The target is a DUF4363 family protein from Bacillales.

Target sequence: MKKITIVFILLLSMLSGCSNQVGGNDFFKHIEQLEQSLDASNWNKITNQAEALEEIFVSNKWKIQLLGDEGEYEGLHESINNLIAAAKEKDSTSTRLGLATVKSILGEIYSL

Starting nanobody, numbered sequentially along the chain: EVQLVESGGGLVQAGGSLRLSCVASGIGASLNAAAWYRQPPGNERDWVATINRRGTKYADSVKGRFTVSRDNAKNTLYLQMNSLEPEDTATYYCWDFLREIWGQGTLVTVSS

Predicted starting complex, target first:
Amino acid sequence: MKKITIVFILLLSMLSGCSNQVGGNDFFKHIEQLEQSLDASNWNKITNQAEALEEIFVSNKWKIQLLGDEGEYEGLHESINNLIAAAKEKDSTSTRLGLATVKSILGEIYSL
Amino acid sequence: EVQLVESGGGLVQAGGSLRLSCVASGIGASLNAAAWYRQPPGNERDWVATINRRGTKYADSVKGRFTVSRDNAKNTLYLQMNSLEPEDTATYYCWDFLREIWGQGTLVTVSS
């Protein structure tokens, strides 16, 4: 039955690395998956993943507020909203630019 | 595969000082965005201080008494605790924001 738990995690999680311990920020893992979806031009998946970033943002608000400042928190939220809008328009250039902006702000917040 | 190990806890009289260390080990270990938390006996884990590339933040209860610092060459986070009070008695934990992992904790007991 322990194998069922591992399979469950693999089916429900985009974290399938066998060598990694728990750890790794939901934002960065999700962004990598969104980049893959963009490379495959899977717009339904891209749109759903962009919308999911809003939920990840809300769930991680306390971390962002401890690490960053109000301007970074607000800028990140605005960038996610712009990314969602671009994805809904199936605008590849704007979606990639929006994603790059989200990554840049997260890099500042997490000191990457 | 990154692990955090806290040390430096112990018994100290009120008014005294202690210096805690948190060492990050493992392949790719770094503590760019990190925090100290503490858990008083029988209570929830409380935020103490945060450090990243842009600076430091402190809980009001420790401002002016505690100082967080980092030695990047040693992948080590420090917490200098001065003017200790019995209310500072707690298990102190190190937190890595990027990997979302905790250390095992180090106990600090401040006697009156």

Every structure and effect here comes from computational prediction, and none has been confirmed by experiment.

The first candidate changes L98N and E100D in CDR3, and its predicted binding is far weaker than the starting design's. L98 rests against the target's F28 and L112, while E100 hydrogen-bonds to its N25 and forms a salt bridge with its K63. The variant has no reliable pose, so the cause is unclear.

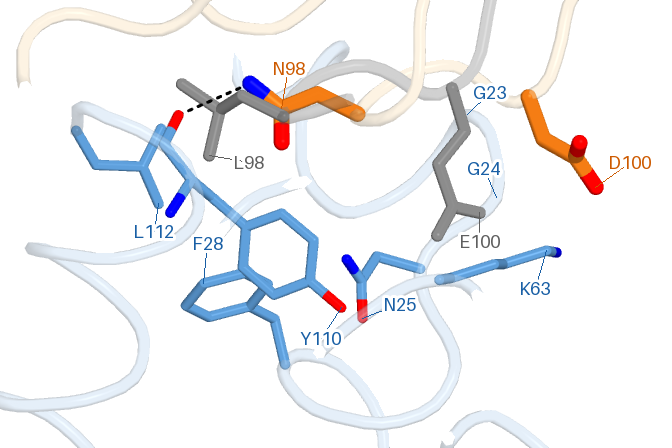
L98N and E100D near the target's N25, F28, K63 and L112, with old side chains gray, new ones orange and target residues blue. Each close-up shows one of several predicted models, with close polar atoms joined by dashes; the text goes by what most predictions agree on, which may be fewer bonds.

With A33I, L98Y and I101L, the nanobody is expected to bind far less strongly. A33 in CDR1 sits against the target's L67 and Y110, while I101 has no steady contact. Larger side chains at 33 and 98 may crowd the interface, though the variant's placement is uncertain.

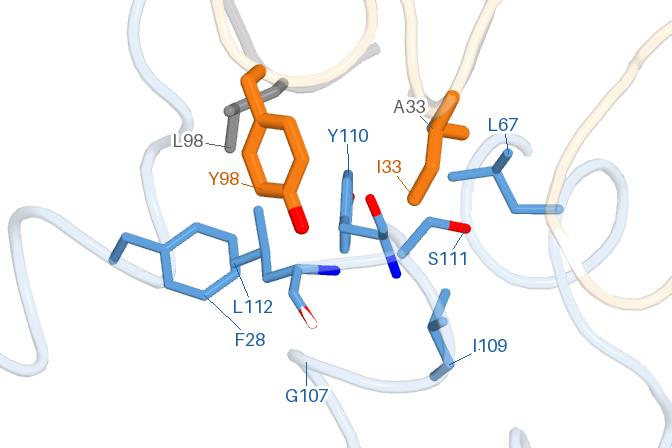
L98Y and A33I laid onto the earlier pose, near the target's F28, L67 and Y110.

Next come R53W, F97L and L98Y, and the prediction is again much worse. R53 in CDR2 hydrogen-bonds to the target's S111 and L112, and F97 in CDR3 nestles among its K63, L66, L67 and Y110. With three contact residues replaced and no dependable pose, none can be singled out.

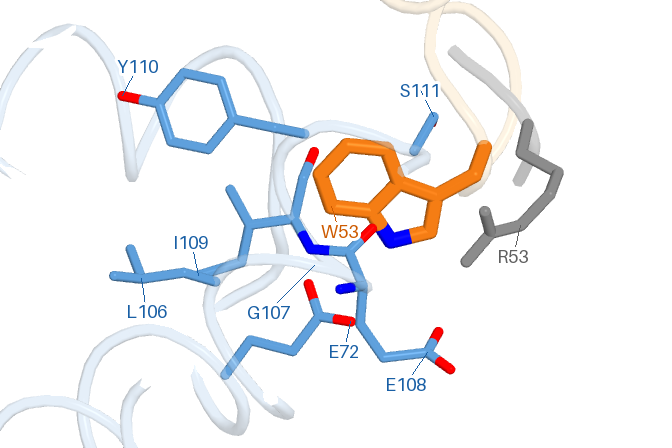
R53W laid onto the earlier pose, near the target's E108 and S111.

The R53H, G55R and R99T variant engages the target far more strongly in the model and becomes the running best. G55 had no steady contact, but R55 forms salt bridges with the target's D69 and E72 and hydrogen-bonds to its L67 backbone. The binder's R54, already paired with E72, also reaches E108, and its N52 gains a bond to the I109 backbone. H53 keeps the hold on S111, and T99 only grazes the target. Added positive charge beside an acidic patch is the likeliest explanation.

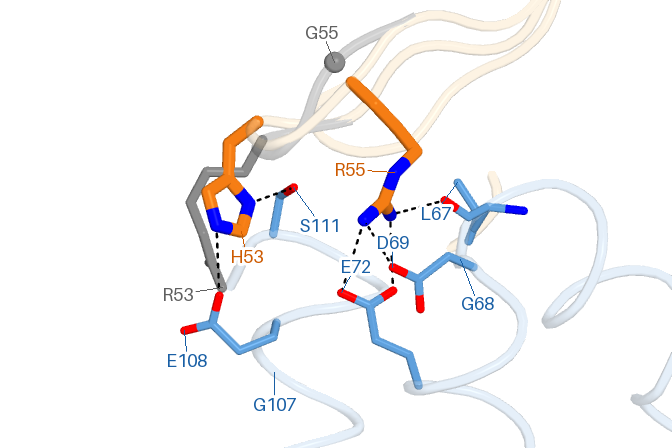
R53H and G55R near the target's D69, E72 and S111, with the old binder laid onto the new pose.

In the presence of N32Y and T99R, predicted binding drops. N32 in CDR1 hydrogen-bonds to the backbone of the target's S111, which tyrosine merely brushes. Position 99 stays peripheral, and E100 loses its bond to the target's N25. The lost hydrogen bonds may account for the decline.

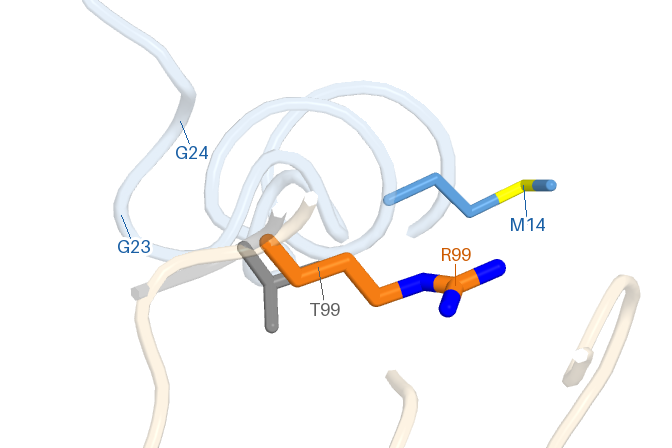
T99R near the target's G23 and G24.

For N32H, R54E and F97L, computed binding is weaker than the running best's. E54 puts a negative charge beside the target's E72 and E108, probably turning attraction into repulsion. H32 also loses the S111 bond, and L97 no longer reaches the target's L66 or Y110.

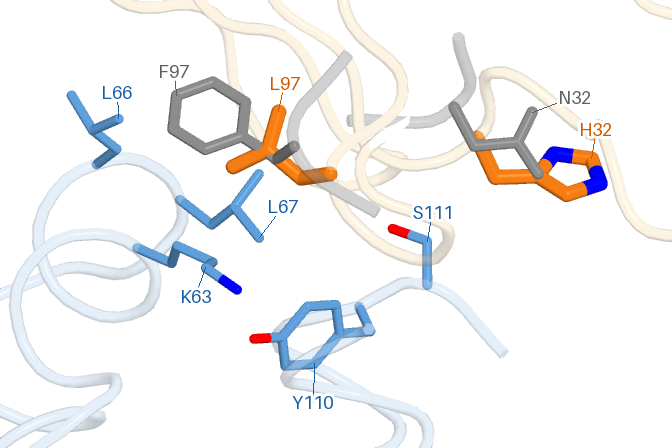
F97L and N32H near the target's L66, L67, Y110 and S111.

Change I27L, T50Y and T99L together, and the nanobody should bind far less strongly by prediction. Position 27 stays off the target, 99 skims it, and Y50 in CDR2 meets the target's L67 as threonine did. However, A33 loses L67 and R54 loses E108, hinting that the bulky ring displaces nearby contacts.

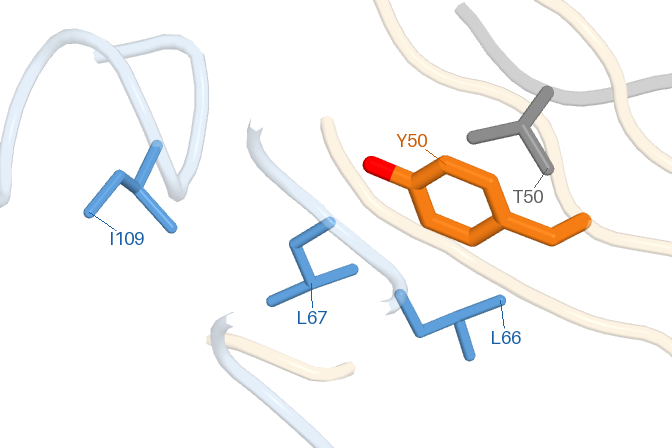
T50Y near the target's L66, L67 and I109.

G28L, K57S and F97L give a much worse prediction, with no trustworthy pose. G28 has no steady contact, but K57 in CDR2 hydrogen-bonds to the target's backbone at Q65, L66 and G68. Serine is probably too short to do that, and leucine offers less surface than F97.

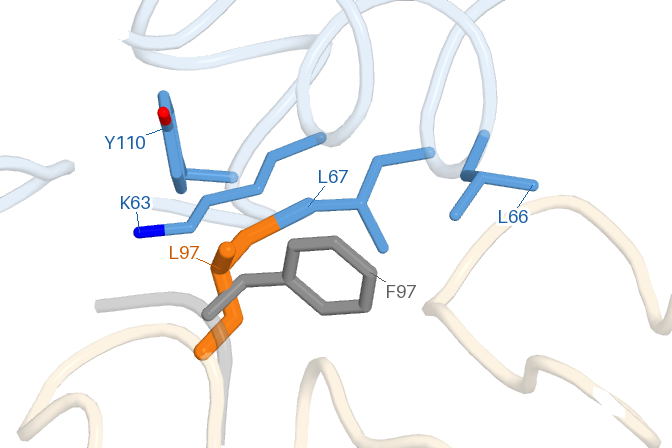
F97L near the target's K63, L66, L67 and Y110.

The G28S, N52Y and R54F variant is modelled to bind far more weakly. N52 bridges the target's L67 and I109 backbones, and R54 pairs with its E72 and E108. Aromatic rings seem poor substitutes for these polar links, although the new pose is too uncertain to confirm it.

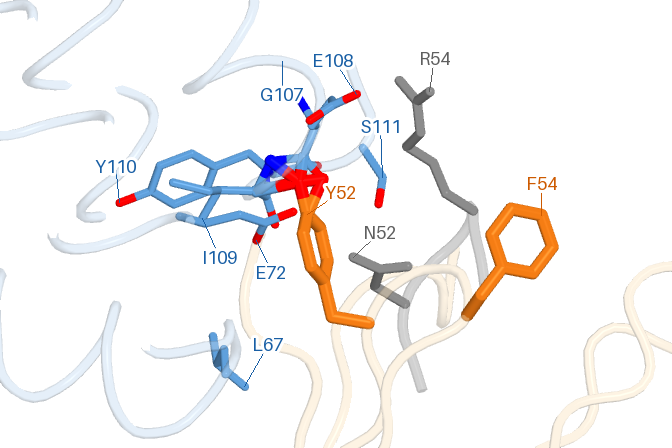
N52Y and R54F near the target's L67, E72, E108 and I109.

With I51V, L98N and E100D, predicted binding improves, making this the running best. N98 gives up leucine's contact with the target's F28 but hydrogen-bonds to its Y110 backbone, and the backbones of binder residues 97 and 98 now bond to its G24. D100 keeps the K63 salt bridge, while V51 hardly touches the target.

The same two CDR3 changes fared badly in the first candidate. Their effect evidently depends on the rest of the binder, perhaps because the revised CDR2 steadies the pose.

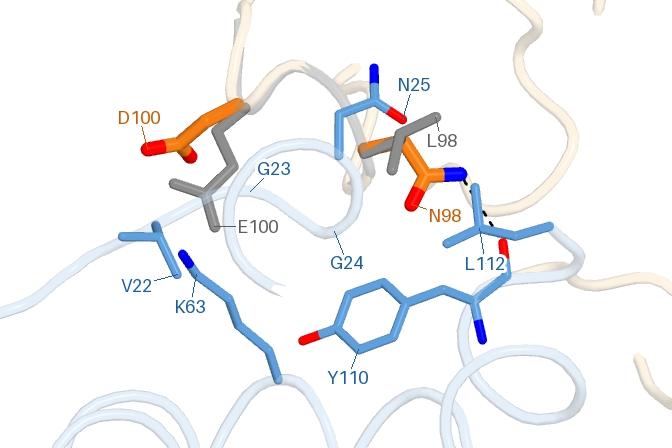
L98N and E100D near the target's G24, K63 and Y110, with the old binder laid onto the new pose.

For G28P and F97P, computed binding is on par with the running best, which stays. P97 loses the target's K63 and L66 but retains L67, Y110 and the G24 backbone bond. The binder's framework Y37 picks up L66, possibly compensating, and position 28 remains marginal.

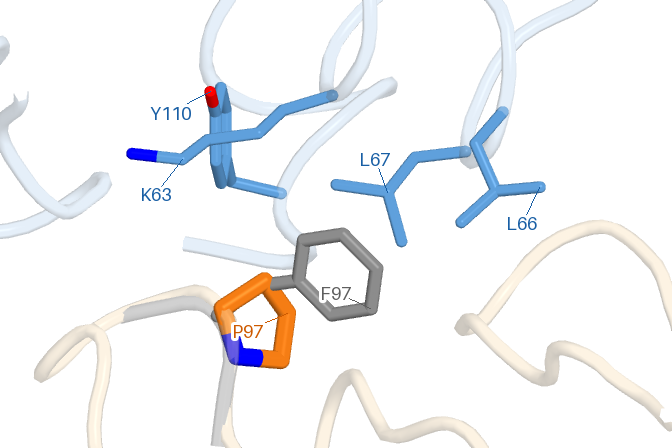
F97P near the target's K63, L66, L67 and Y110.

Given R54K, R55H and F97S, the nanobody is expected to bind much less strongly. K54 keeps only the salt bridge to the target's E72, and H55 trades two salt bridges for a hydrogen bond to its D69. S97 loses K63, L66 and the G24 bond. Arginine's reach and broad charged tip appear to suit the acidic patch better.

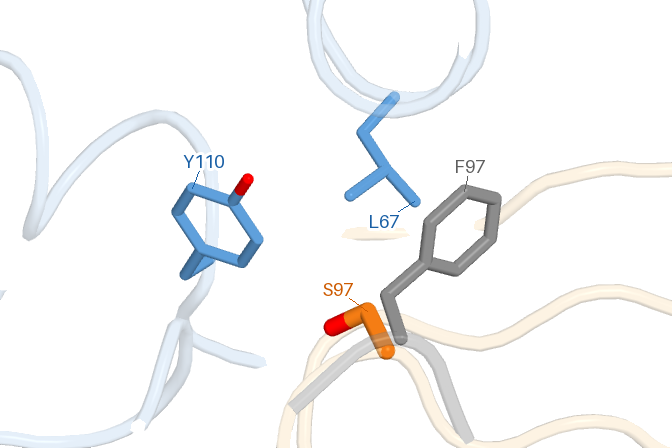
F97S near the target's L67 and Y110, with the old binder laid onto the new pose.

N52Q, R54Y and T99A come out far worse in prediction, without a settled pose. T99 had little contact to lose. More plausibly, tyrosine forfeits R54's salt bridges, or the longer glutamine misses the target backbone that N52 holds.

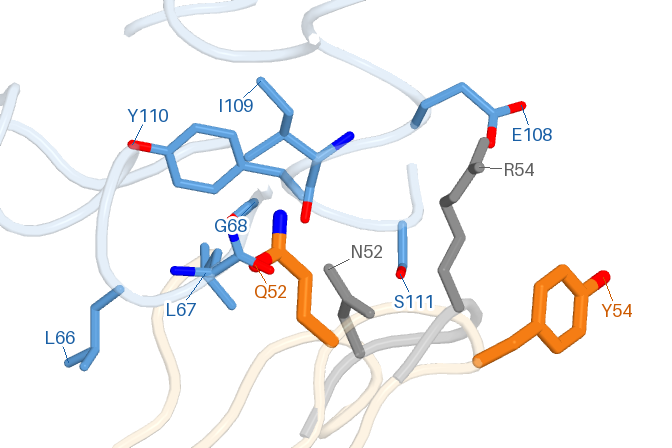
N52Q and R54Y laid onto the earlier pose, near the target's L67, E108 and I109.

The G28F and N98K variant engages the target far less strongly in the model. F28 on the binder finds no steady partner. K98 lies against the target's F28 and L112, but the hydrogen bonds to its G24, N25 and Y110 vanish, suggesting that packing alone cannot replace asparagine's network.

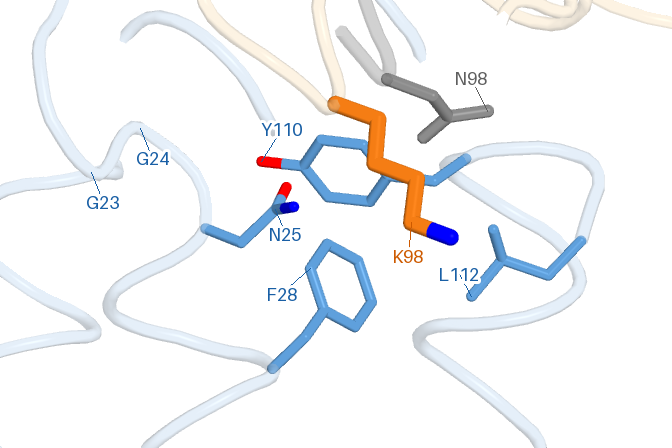
N98K near the target's G24, N25, F28, Y110 and L112.

In the presence of R55H, F97P and D100S, predicted binding falls sharply. H55 has no steady contact, and S100 swaps the salt bridge with the target's K63 for a bond to its G23 backbone. P97 makes the same contacts as when it was tolerated, so the lost charge pairs are the stronger suspects.

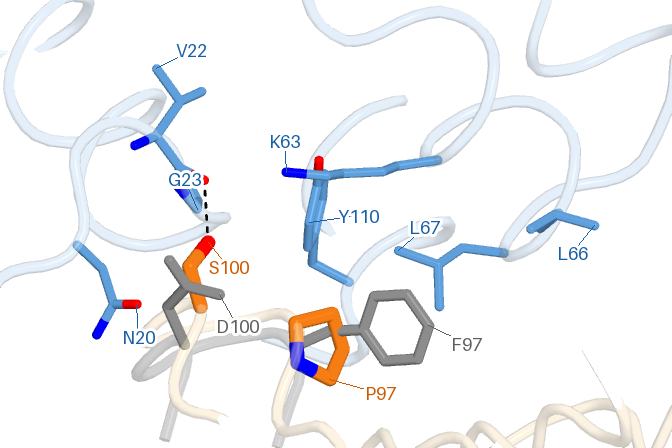
F97P and D100S near the target's G23, K63, L67 and Y110.

For N52H, W95F and N98L, computed binding is far weaker. H52 exchanges a backbone bond with the target's L67 for one with E108, and F95 in CDR3 loses its K63. L98 regains the target's F28, but the G24 and Y110 bonds disappear, again suggesting that polar links matter at 98.

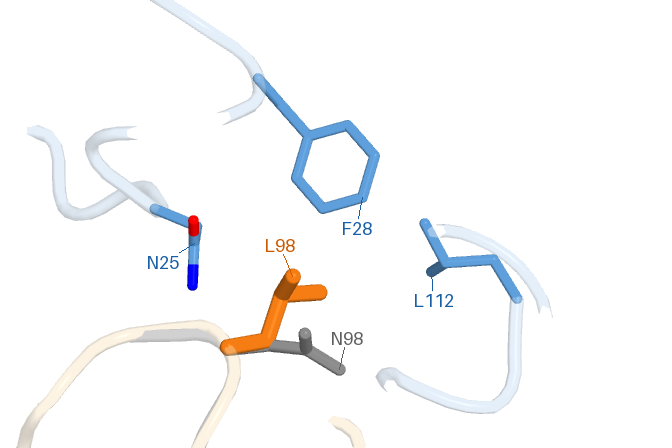
N98L near the target's N25, F28 and L112, with the old binder laid onto the new pose.

With H53D and T99R, the nanobody is predicted to bind more strongly, and both changes are kept. D53 holds the target's S111 through its own backbone, as histidine did, and R99 only grazes its N25. R54 adds packing against the target's E108, while W95 loses its W62 and K63. These contacts do not clearly explain the gain.

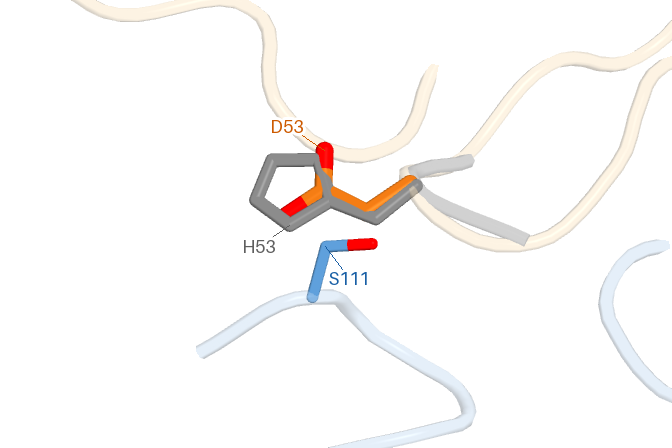
H53D beside the target's S111.

That last candidate is the best overall, with a confidently modelled interface and predicted binding far stronger than the start's. It carries I51V, R53D, G55R, L98N and E100D, with position 99 back to arginine.

Final sequence: EVQLVESGGGLVQAGGSLRLSCVASGIGASLNAAAWYRQPPGNERDWVATVNDRRTKYADSVKGRFTVSRDNAKNTLYLQMNSLEPEDTATYYCWDFNRDIWGQGTLVTVSS

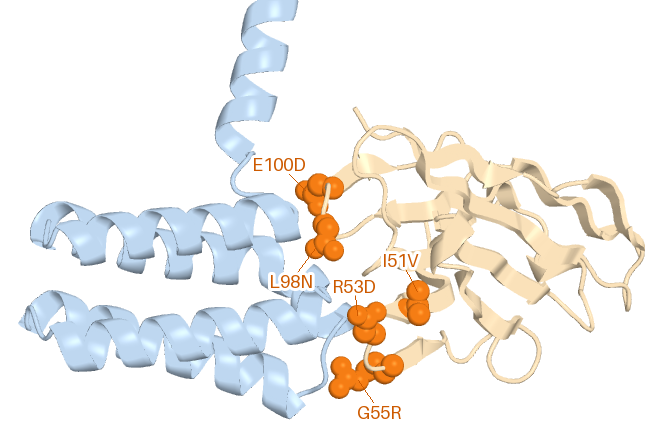
The final complex, with the target pale blue, the binder pale orange and side chains that differ from the start as orange spheres.

Because the changes came in groups, the lessons for single positions are inferences. The predictions favor arginines at binder positions 54 and 55, facing the target's D69, E72 and E108, and an acidic residue at 100, facing its K63. They favor N32, N52 and K57 for hydrogen bonds to the target's backbone, joined by N98 once the revised CDR2 is in place.

Around the target's L66, L67 and Y110, they favor compact A33 and T50 alongside framework W47 and F97, though proline at 97 is tolerated in one combination. Position 53 bonds through its backbone and accepts arginine, histidine or aspartate, while 99 makes little contact. The predictions discourage removing or reversing the paired charges, shortening K57, and putting bulky side chains at 32, 33, 50 or 52.